# Fitting an antibody to a Devosia DUF6894 protein

How does an antibody grip a surface where hydrophobic side chains lie among charged ones? It must cover the greasy parts without leaving buried charges unpaired. The target, a DUF6894 family protein from an unclassified Devosia, poses this problem across helix, strand and loop.

Target sequence: MPRFFFDIHDSDGLFRDDAGLELENMDVAVGMARRTLSDMVRDAFRDSQTTELSVQIRDGSQGPVVLTVKLETRDEAEDQSR

Starting antibody Fv: VH: QVQLQQPGAEVVKPGASVRLSCKASGYIFSMLYINWVKQRPGQGLEWIGNILPSYGFVNHNEKFKSKATLTADTSSSTAYMQLSSLTSDDSAVYYCARSEFYRPYFAYWGQGTTLTVSS VL: DVQMTQSPASLSVSVGETVTITCRASENIYNKLAWYQQKQGKSPQLLVYAASKLYAGVPSRFSGSGSGTQYSLKINSLQSEDFGSYYCQHYLSYPFTFGSGTKLEIK

Here is the predicted structure of the unmutated complex.
């Protein structure tokens, strides 16, 4: 089975995955990354000023796949008054 | 709030096997590991291994690979560690501890099971 | 495997003193380090994660620092409830390993 590595970017910074997991294919890895991002978003909304969260999947052959969520608060009234 | 429930004590004979349990209360299992940690009396902590119950993935410390078998039952939110061919060296407190898939530090610990291997 | 060398093995100190416990990793662990407190007869409790981030509810007299291979836990103005054992732990890669522990005894 191919081995996939899940690198994390959140409010604590960048975490490189040196262990990895043996998974059947990239679709399984993407599913795991989506579930992981859901947990990360829940935590970011409660406790953090985090503006961006990502999971990068590496396997050495298919090139990296990156899933990203941006968290933004905008005050459009202030921007327009300029 | 997450809690991990473990039986307080187990007494078993040398040569036998025992299955220790760790029941997670609260929400349905997410992307989390259940870790097992050994502590002999007056000694430090040793990581035995972990399981990701949602996918059934197991990682072992090589030292414990033949001693410990890790399983989980997601319908009951319970993780198990079976210890085989017990000797007096297996007498210890065994903790389970929860970590997130993306943050592998141990924020939640069970109260531990004291295993005594005695004839 | 990453090995954690923790010192000192024990300390005997008075309430109000400042204590520093150190851990050295056998290789760079990129701040993937946690500190735990274990009181007599209790399970460990997380104090610090990511080398320097205080876990929720931990008193501010605790602080973690370091990078690379060298890390420290500092306890300012020691309180009587701080006695017990302290362990560092890396979580860079499997197997996770703990320092040998520091027993903190209050005079």
């Amino acid at each position: 089975m191919p081995r996939f590595f899940f690198d994390i970017h959140d409010s604590d910074g960048l975490f490189r995955d040196d262990a990895g997991l043996e998974l059947e294919n990239m679709d399984v890895a993407v599913g795991m990354a989506r579930r992981t991002l859901s947990d990360m978003v829940r935590d970011a909304f409660r406790d953090s000023q985090t503006t961006e969260l990502s999971v990068q999947i590496r396997d050495g052959s298919q090139g990296p796949v990156v899933l990203t969520v941006k968290l933004e608060t905008r005050d459009e009234a202030e921007d327009q008054s300029r | 709030q997450v809690q991990l429930q473990q039986p307080g004590a187990e007494v078993v004979k040398p040569g036998a096997s025992v299955r220790l349990s760790c029941k997670a209360s609260g929400y349905i299992f997410s992307m989390l590991y259940i870790n097992w940690v050994k502590q002999r009396p007056g000694q430090g902590l040793e990581w035995i291994g972990n399981i990701l119950p949602s996918y059934g993935f197991v990682n072992h410390n090589e030292k414990f690979k033949s001693k410990a078998t890790l399983t989980a039952d997601t319908s009951s939110s319970t993780a198990y560690m079976q210890l085989s061919s017990l000797t007096s060296d297996d007498s210890a407190v065994y903790y389970c501890a929860r970590s997130e898939f993306y943050r592998p530090y141990f924020a939640y610990w069970g109260q531990g099971t004291t295993l005594t291997v005695s004839s | 495997d990453v090995q954690m060398t923790q010192s000192p093995a024990s300390l005997s100190v008075s309430v109000g003193e400042t204590v520093t416990i150190t851990c050295r990793a056998s290789e760079n662990i990129y701040n993937k380090l946690a500190w735990y407190q274990q009181k007599q007869g209790k399970s460990p409790q997380l104090l610090v994660y990511a080398a320097s981030k205080l876990y929720a509810g931990v008193p501010s007299r605790f602080s973690g620092s370091g990078s690379g291979t060298q890390y420290s836990l500092k306890i300012n103005s020691l309180q009587s409830e701080d006695f017990g054992s302290y362990y560092c732990q890396h979580y860079l890669s499997y197997p996770f390993t703990f320092g040998s522990g520091t027993k903190l005894e209050i005079k």

All structures and effects on binding here are computed predictions, not measurements. The prefixes H: and L: mark the antibody's heavy and light chains, each numbered sequentially, and unprefixed residues belong to the target. Each mutant is made from and compared with the incumbent, the best design so far.

## Mutant 1

What happens on changing H:phenylalanine 57 to methionine and H:tyrosine 102 to asparagine? H:Phe57, in CDR-H2, rests on Leu21, Leu23 and Met32. H:Tyr102, in CDR-H3, lies against Ile8, Thr36 and Met40 and hydrogen-bonds to Asp43.

Prediction: The mutant is a far poorer predicted binder and is discarded. It cannot be placed reliably on the target, plausibly because two rings covering hydrophobic surface vanish together.

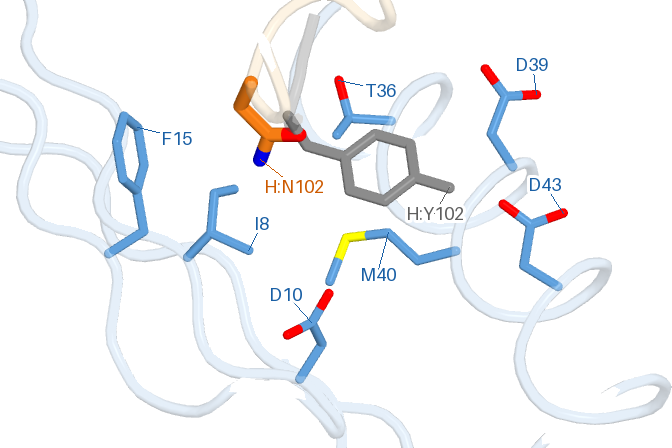
H:tyrosine 102 to asparagine, overlaid on the incumbent's pose, with the old side chain gray, the new one orange and target residues, including Ile8, Met40 and Asp43, blue. Each close-up shows one of several predicted models, with close polar atoms joined by dashes; the description keeps to bonds found in a majority of the models.

## Mutant 2

What about changing the same two contacts, H:phenylalanine 57 to lysine and H:tyrosine 102 to aspartate, along with L:tyrosine 94 to asparagine? L:Tyr94, in CDR-L3, has no consistent target partner.

Prediction: The modelled interaction gets much weaker, and the incumbent stays. No dependable binding geometry emerges. Charges are probably costly to bury against leucine, isoleucine and methionine.

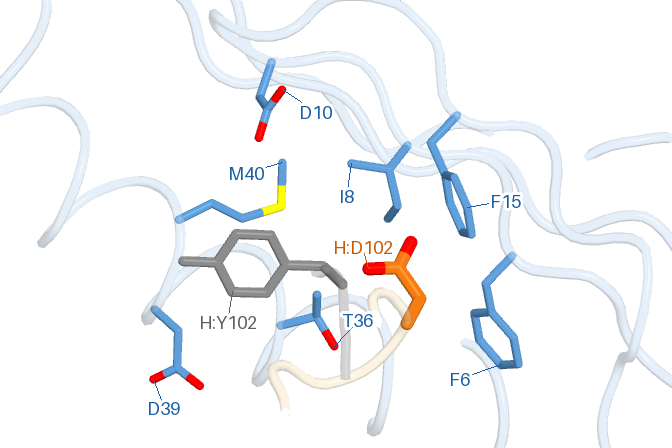
H:tyrosine 102 to aspartate, overlaid on the incumbent's pose near Ile8, Asp39 and Met40.

## Mutant 3

How does CDR-H3 respond to changing H:phenylalanine 101 to tyrosine and H:arginine 103 to glycine? H:Phe101 nestles among Phe6, Leu21, Met32 and Thr36, while H:Arg103 forms salt bridges with Asp10 and Asp12.

Prediction: The pair is predicted to be severely damaging and is dropped. The antibody's placement becomes uncertain. A hydroxyl in a greasy pocket, the missing positive charge, or both could be responsible.

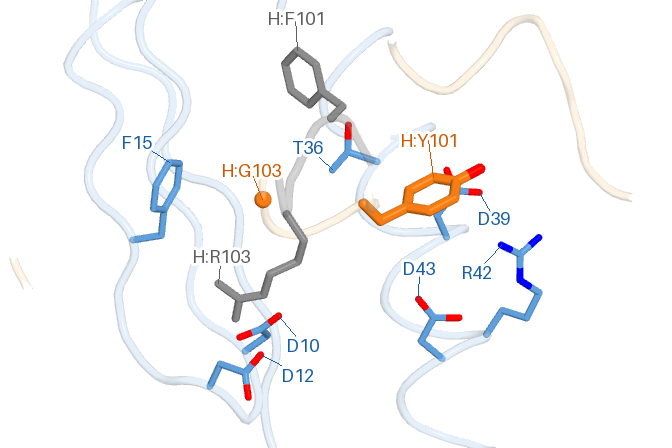
H:phenylalanine 101 to tyrosine and H:arginine 103 to glycine, overlaid on the incumbent's pose near Asp10, Asp12 and Thr36.

## Mutant 4

What follows from changing H:tyrosine 55 to lysine, H:phenylalanine 57 to tyrosine and H:tyrosine 102 to asparagine? H:Tyr55, in CDR-H2, leans on Met32 and Arg35, and the other two cover the patches around Leu21 and Ile8.

Prediction: This is a much poorer predicted binder, with no trustworthy placement, and the incumbent remains. Two rings are lost and lysine may repel Arg35, but these effects cannot be separated.

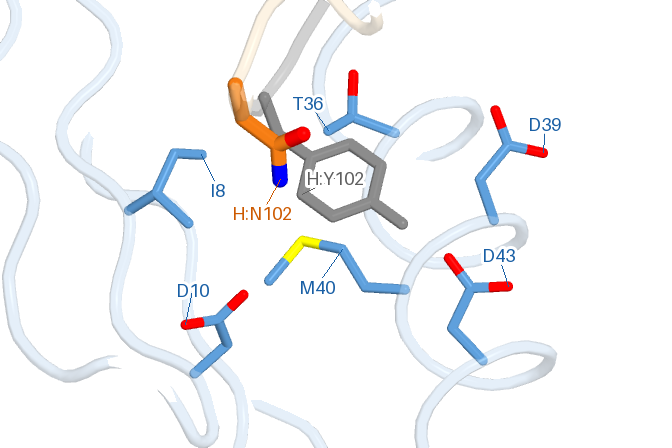
H:tyrosine 102 to asparagine, overlaid on the incumbent's pose near Ile8, Thr36 and Met40.

## Mutant 5

What comes of changing H:methionine 31 to arginine, H:tyrosine 102 to aspartate and L:leucine 92 to phenylalanine? H:Met31, in CDR-H1, contacts Met32 and Arg35, H:Tyr102 covers Ile8 and Met40, and L:Leu92, in CDR-L3, grazes Asp18.

Prediction: The combination is predicted to be very harmful and is rejected. Its contacts cannot be assigned reliably, though arginine near Arg35 and aspartate on a hydrophobic patch are both likely liabilities.

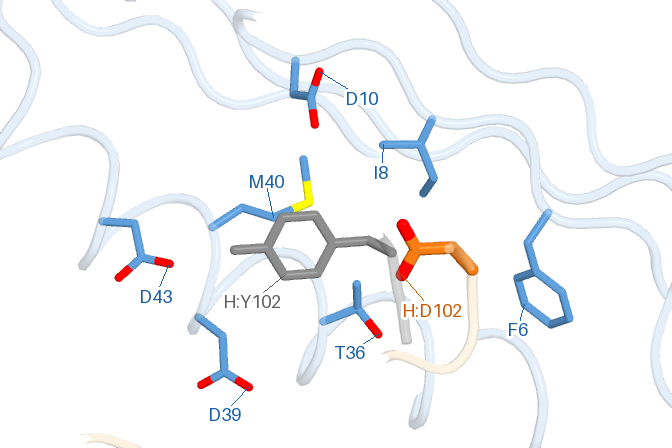
H:tyrosine 102 to aspartate, shown with Ile8, Asp39, Met40 and Asp43.

## Mutant 6

What if H:tyrosine 102 to asparagine, at that patch, is paired only with L:serine 93 to alanine? L:Ser93, in CDR-L3, makes no lasting target contact.

Prediction: The modelled interaction gets weaker, so the incumbent holds. H:Asn102 touches Ile8 and Phe15 but gives up Thr36, Met40 and Asp43. CDR-H1 gains contacts with Asp39 and Arg42, while H:Met31 leaves Arg35 and both H:Phe57 and H:Phe101 leave Met32. Since L:Ala93 also has no partner, the lost ring is the likelier cause.

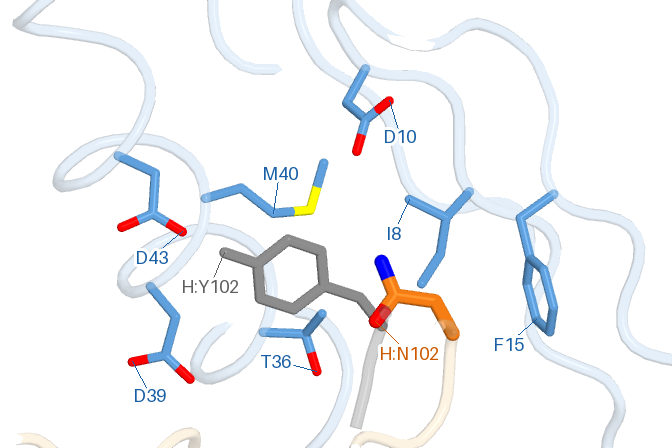
H:tyrosine 102 to asparagine, shown with Ile8, Phe15 and Met40.

## Mutant 7

What would you expect from H:phenylalanine 29 to leucine with L:lysine 32 to tyrosine? H:Phe29, in CDR-H1, only brushes Arg35, and L:Lys32, in CDR-L1, skims Phe15 and Arg16.

Prediction: The mutant is a better predicted binder and becomes the incumbent. L:Tyr32 lies against Phe15 and hydrogen-bonds to the Arg16 backbone. H:Leu29 meets Asp39, the H:Ser30 backbone hydrogen-bonds to that aspartate, and H:Tyr27 reaches Arg42. Tyrosine seems suited to a loop offering both a ring and accessible backbone, although either substitution may contribute.

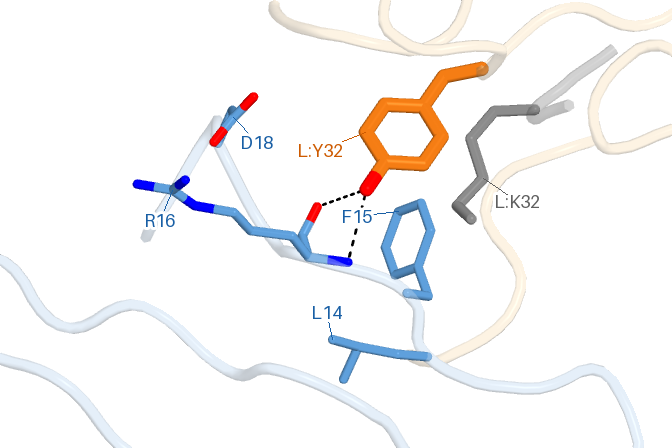
L:lysine 32 to tyrosine, shown with Leu14, Phe15 and Arg16.

## Mutant 8

How do H:tyrosine 55 to leucine and L:tyrosine 49 to asparagine fare? H:Tyr55 contacts Met32 and now hydrogen-bonds to Arg35. The framework residue L:Tyr49 touches and hydrogen-bonds to Asp12.

Prediction: They are predicted to be damaging, and neither is kept. H:Leu55 retains only Met32, L:Asn49 loses Asp12, and H:Phe57 slips off Met32. H:Glu100 also approaches the like-charged Asp43. Lost polar contacts probably contribute, since leucine's side chain cannot hydrogen-bond.

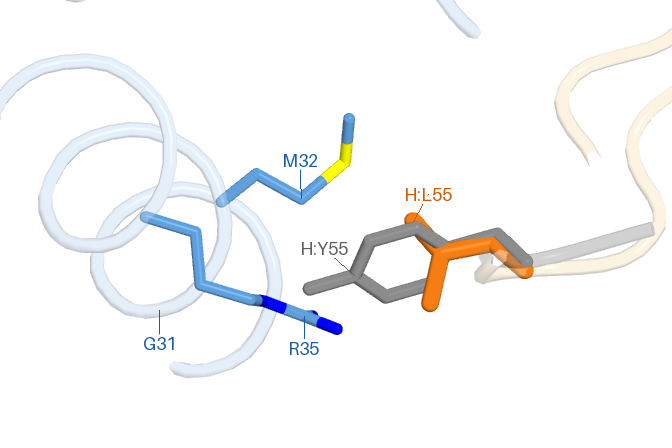
H:tyrosine 55 to leucine, shown with Gly31, Met32 and Arg35.

## Mutant 9

What results from changing H:serine 54 to glycine and H:tyrosine 55 to aspartate? In CDR-H2, H:Ser54 just reaches Arg35, while H:Tyr55 engages both Arg35 and Met32.

Prediction: A poorer predicted binder results, leaving the incumbent in place. H:Asp55 forms a salt bridge with Arg35 but abandons Met32, H:Gly54 has no stable contact, and H:Ser30 loses a hydrogen bond to Asp39. The new charge pair apparently does not repay these losses.

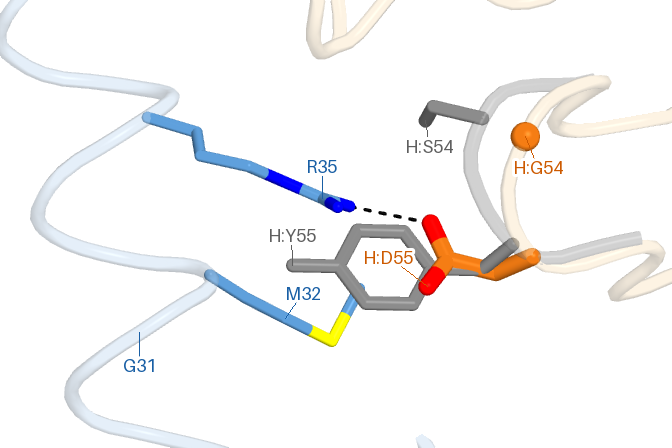
H:tyrosine 55 to aspartate and H:serine 54 to glycine, shown with Met32 and Arg35.

## Mutant 10

Where do H:serine 54 to lysine, L:tyrosine 49 to glycine and L:leucine 92 to lysine lead? H:Ser54 grazes Arg35, L:Tyr49 hydrogen-bonds to Asp12, and L:Leu92 now sits against Asp18.

Prediction: The modelled interaction gets stronger, and all three enter the incumbent. L:Lys92 forms a salt bridge with Asp18. L:Gly49 leaves Asp12, but H:Arg103 settles against it and hydrogen-bonds to Ser11. H:Lys54 lies along Arg35 despite their like charges, and Asp39 loses H:Leu29 and H:Ser30 while H:Glu100 draws near it. Better pairing with the acidic loops plausibly outweighs these costs, though no substitution is tested alone.

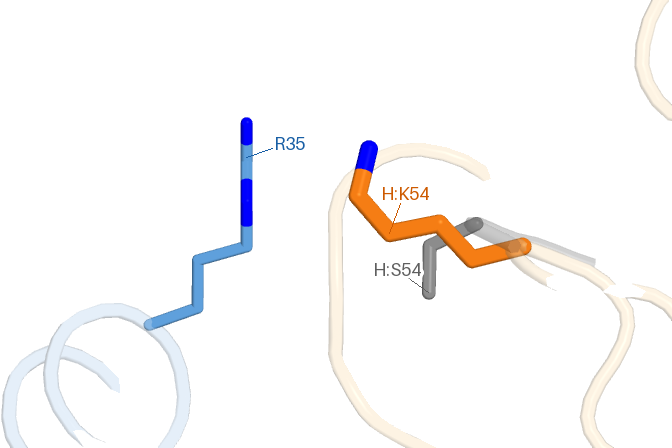
H:serine 54 to lysine, shown with Arg35.

## Mutant 11

What is the effect of H:phenylalanine 57 to isoleucine with L:tyrosine 91 to leucine? H:Phe57 spans Leu21 and Leu23, and L:Tyr91, in CDR-L3, rests on Phe15.

Prediction: The pair is predicted to be harmful and is set aside. H:Ile57 reaches only Leu21, and L:Leu91 loses Phe15. Hydrogen bonds from H:Arg103 to Ser11 and H:Tyr105 to Asp12 also disappear. These smaller hydrophobic side chains seem to lack the rings' reach.

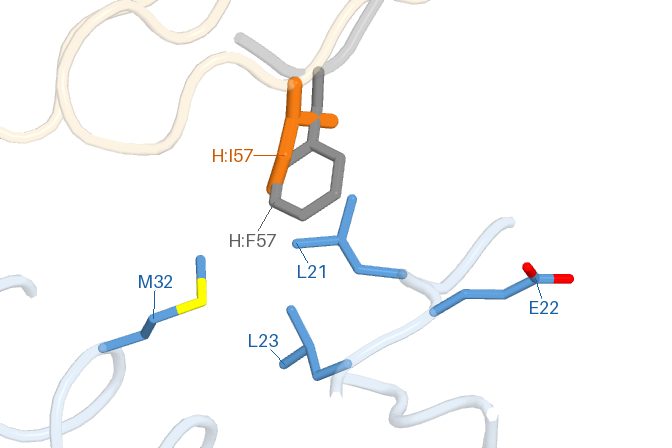
H:phenylalanine 57 to isoleucine, shown with Leu21, Leu23 and Met32.

## Mutant 12

And H:phenylalanine 101 to leucine with H:tyrosine 105 to phenylalanine? Within CDR-H3, H:Phe101 sits among Phe6, Leu21, Met32 and Thr36, and H:Tyr105 hydrogen-bonds to Asp12.

Prediction: The modelled interaction gets far weaker, and the incumbent stands. H:Leu101 merely brushes Thr36, H:Phe105 lacks the hydroxyl that held Asp12, and H:Arg103 loses some contact with Ser11 and Asp12. An underfilled pocket and a loosened polar network probably outweigh new CDR-H1 contacts with Arg35 and Asp39.

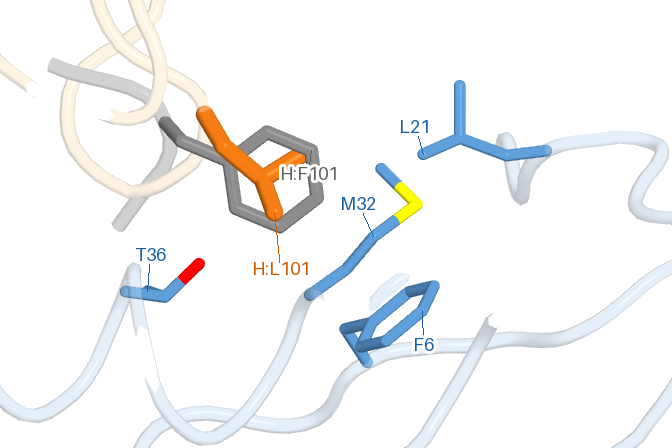
H:phenylalanine 101 to leucine, shown with Phe6, Leu21, Met32 and Thr36.

## Mutant 13

What do H:leucine 29 to glycine and H:leucine 52 to phenylalanine do? H:Leu29 now has no regular partner, and H:Leu52, in CDR-H2, lightly touches Leu21 and Met32.

Prediction: Together they are predicted to be advantageous, giving a new incumbent. H:Phe52 presses against Met32, which H:Phe101 releases, and H:Gly29 skims Asp39 and Arg42. The ring may fill space beside the methionine, though glycine could also help by relaxing its loop.

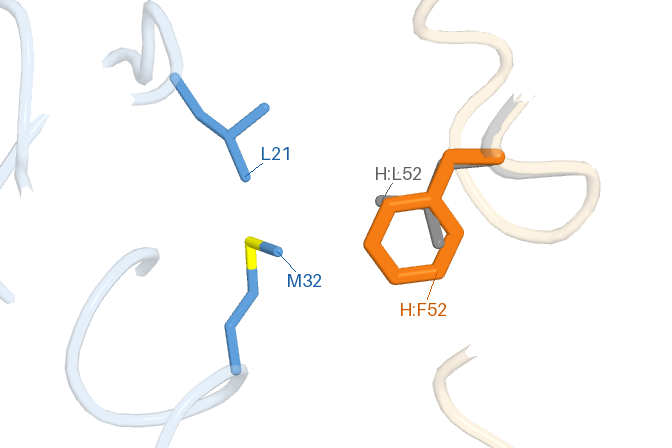
H:leucine 52 to phenylalanine, shown with Leu21 and Met32.

## Mutant 14

How about H:isoleucine 28 to threonine with H:tyrosine 102 to histidine? H:Ile28, in CDR-H1, grazes Arg42, and H:Tyr102 now covers Ile8, Thr36, Asp39 and Met40.

Prediction: The substitutions are predicted to be tolerated, with no clear gain, so the incumbent stays. H:His102 keeps those contacts and hydrogen-bonds to Asp43. H:Thr28 leaves Arg42, which forms a salt bridge with H:Glu100. Histidine's flat ring probably supplies packing that asparagine and aspartate cannot.

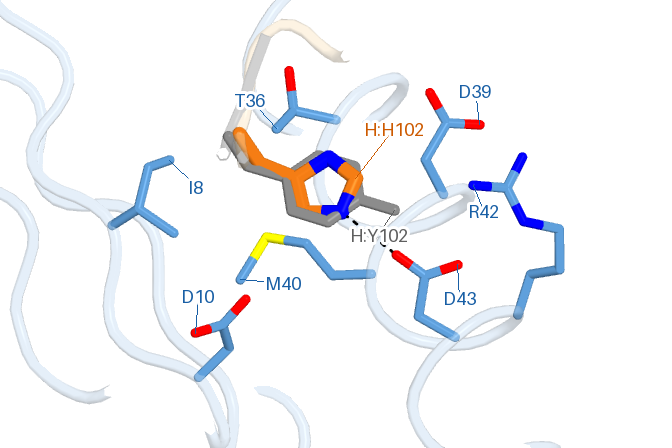
H:tyrosine 102 to histidine, shown with Ile8, Met40, Arg42 and Asp43.

## Mutant 15

What if H:tyrosine 102 to histidine, on the same patch, comes with L:asparagine 31 to aspartate? L:Asn31, in CDR-L1, has no settled target contact.

Prediction: The modelled interaction is essentially unchanged, and the mutant is not adopted. H:His102 again preserves the packing and bonds to Asp43. L:Asp31 finds no partner, which may be why its charge matters little.

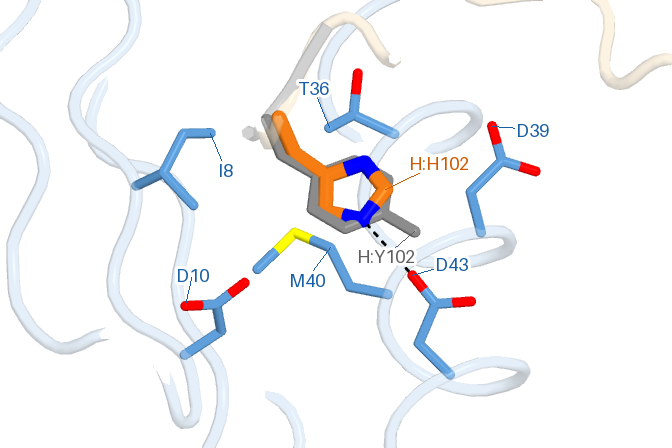
H:tyrosine 102 to histidine, shown with Thr36, Asp39 and Asp43.

## Mutant 16

What happens when H:valine 58 to threonine accompanies H:tyrosine 102 to histidine? H:Val58, in CDR-H2, makes no persistent contact, while H:Tyr102 lies between Ile8 and the helix.

Prediction: This pair is predicted to be harmless but no improvement, and the incumbent is retained. H:Thr58 stays unengaged, H:His102 keeps the packing and adds its Asp43 bond, and H:Phe101 regains Met32. The contacts do not explain why these additions bring no benefit.

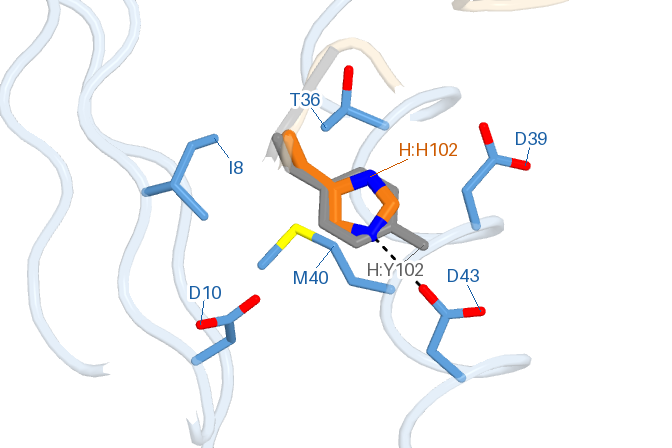
H:tyrosine 102 to histidine, shown with Ile8, Met40 and Asp43.

## What this target wants

The best design is mutant 13, a far better predicted binder than the start, with a confidently modelled interface. It carries H:Gly29, H:Phe52, H:Lys54, L:Tyr32, L:Gly49 and L:Lys92.

Final sequence: VH: QVQLQQPGAEVVKPGASVRLSCKASGYIGSMLYINWVKQRPGQGLEWIGNIFPKYGFVNHNEKFKSKATLTADTSSSTAYMQLSSLTSDDSAVYYCARSEFYRPYFAYWGQGTTLTVSS VL: DVQMTQSPASLSVSVGETVTITCRASENIYNYLAWYQQKQGKSPQLLVGAASKLYAGVPSRFSGSGSGTQYSLKINSLQSEDFGSYYCQHYKSYPFTFGSGTKLEIK

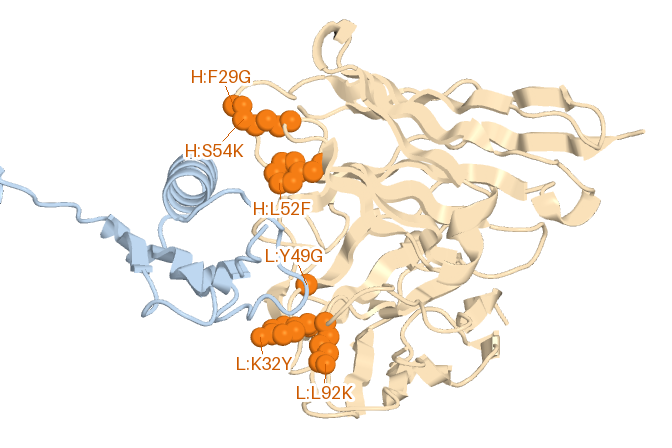
The whole final complex, with the target pale blue, the antibody pale orange and side chains that differ from the start as orange spheres.

The predictions favor an aromatic core: H:Phe101 against Phe6, Leu21 and Thr36, tyrosine or histidine at H:102 against Ile8 and Met40, and H:Phe57 across Leu21 and Leu23. H:Met31, H:Phe52 and H:Tyr55 surround Met32, with the tyrosine also hydrogen-bonding to Arg35, while L:Tyr32, L:Tyr91 and H:Pro104 gather around Phe15.

At the acidic edge, they favor positive charges and hydrogen-bond donors: H:Arg103 for Asp10 and Asp12, H:Tyr105 for Asp12, and L:Lys92 for Asp18.

Because substitutions come in groups, these individual preferences are inferences. The predictions argue against trading core rings for charged, small polar or aliphatic side chains, even when a salt bridge is gained. They favor keeping that core and fitting lightly engaged positions around it to the neighbouring target chemistry.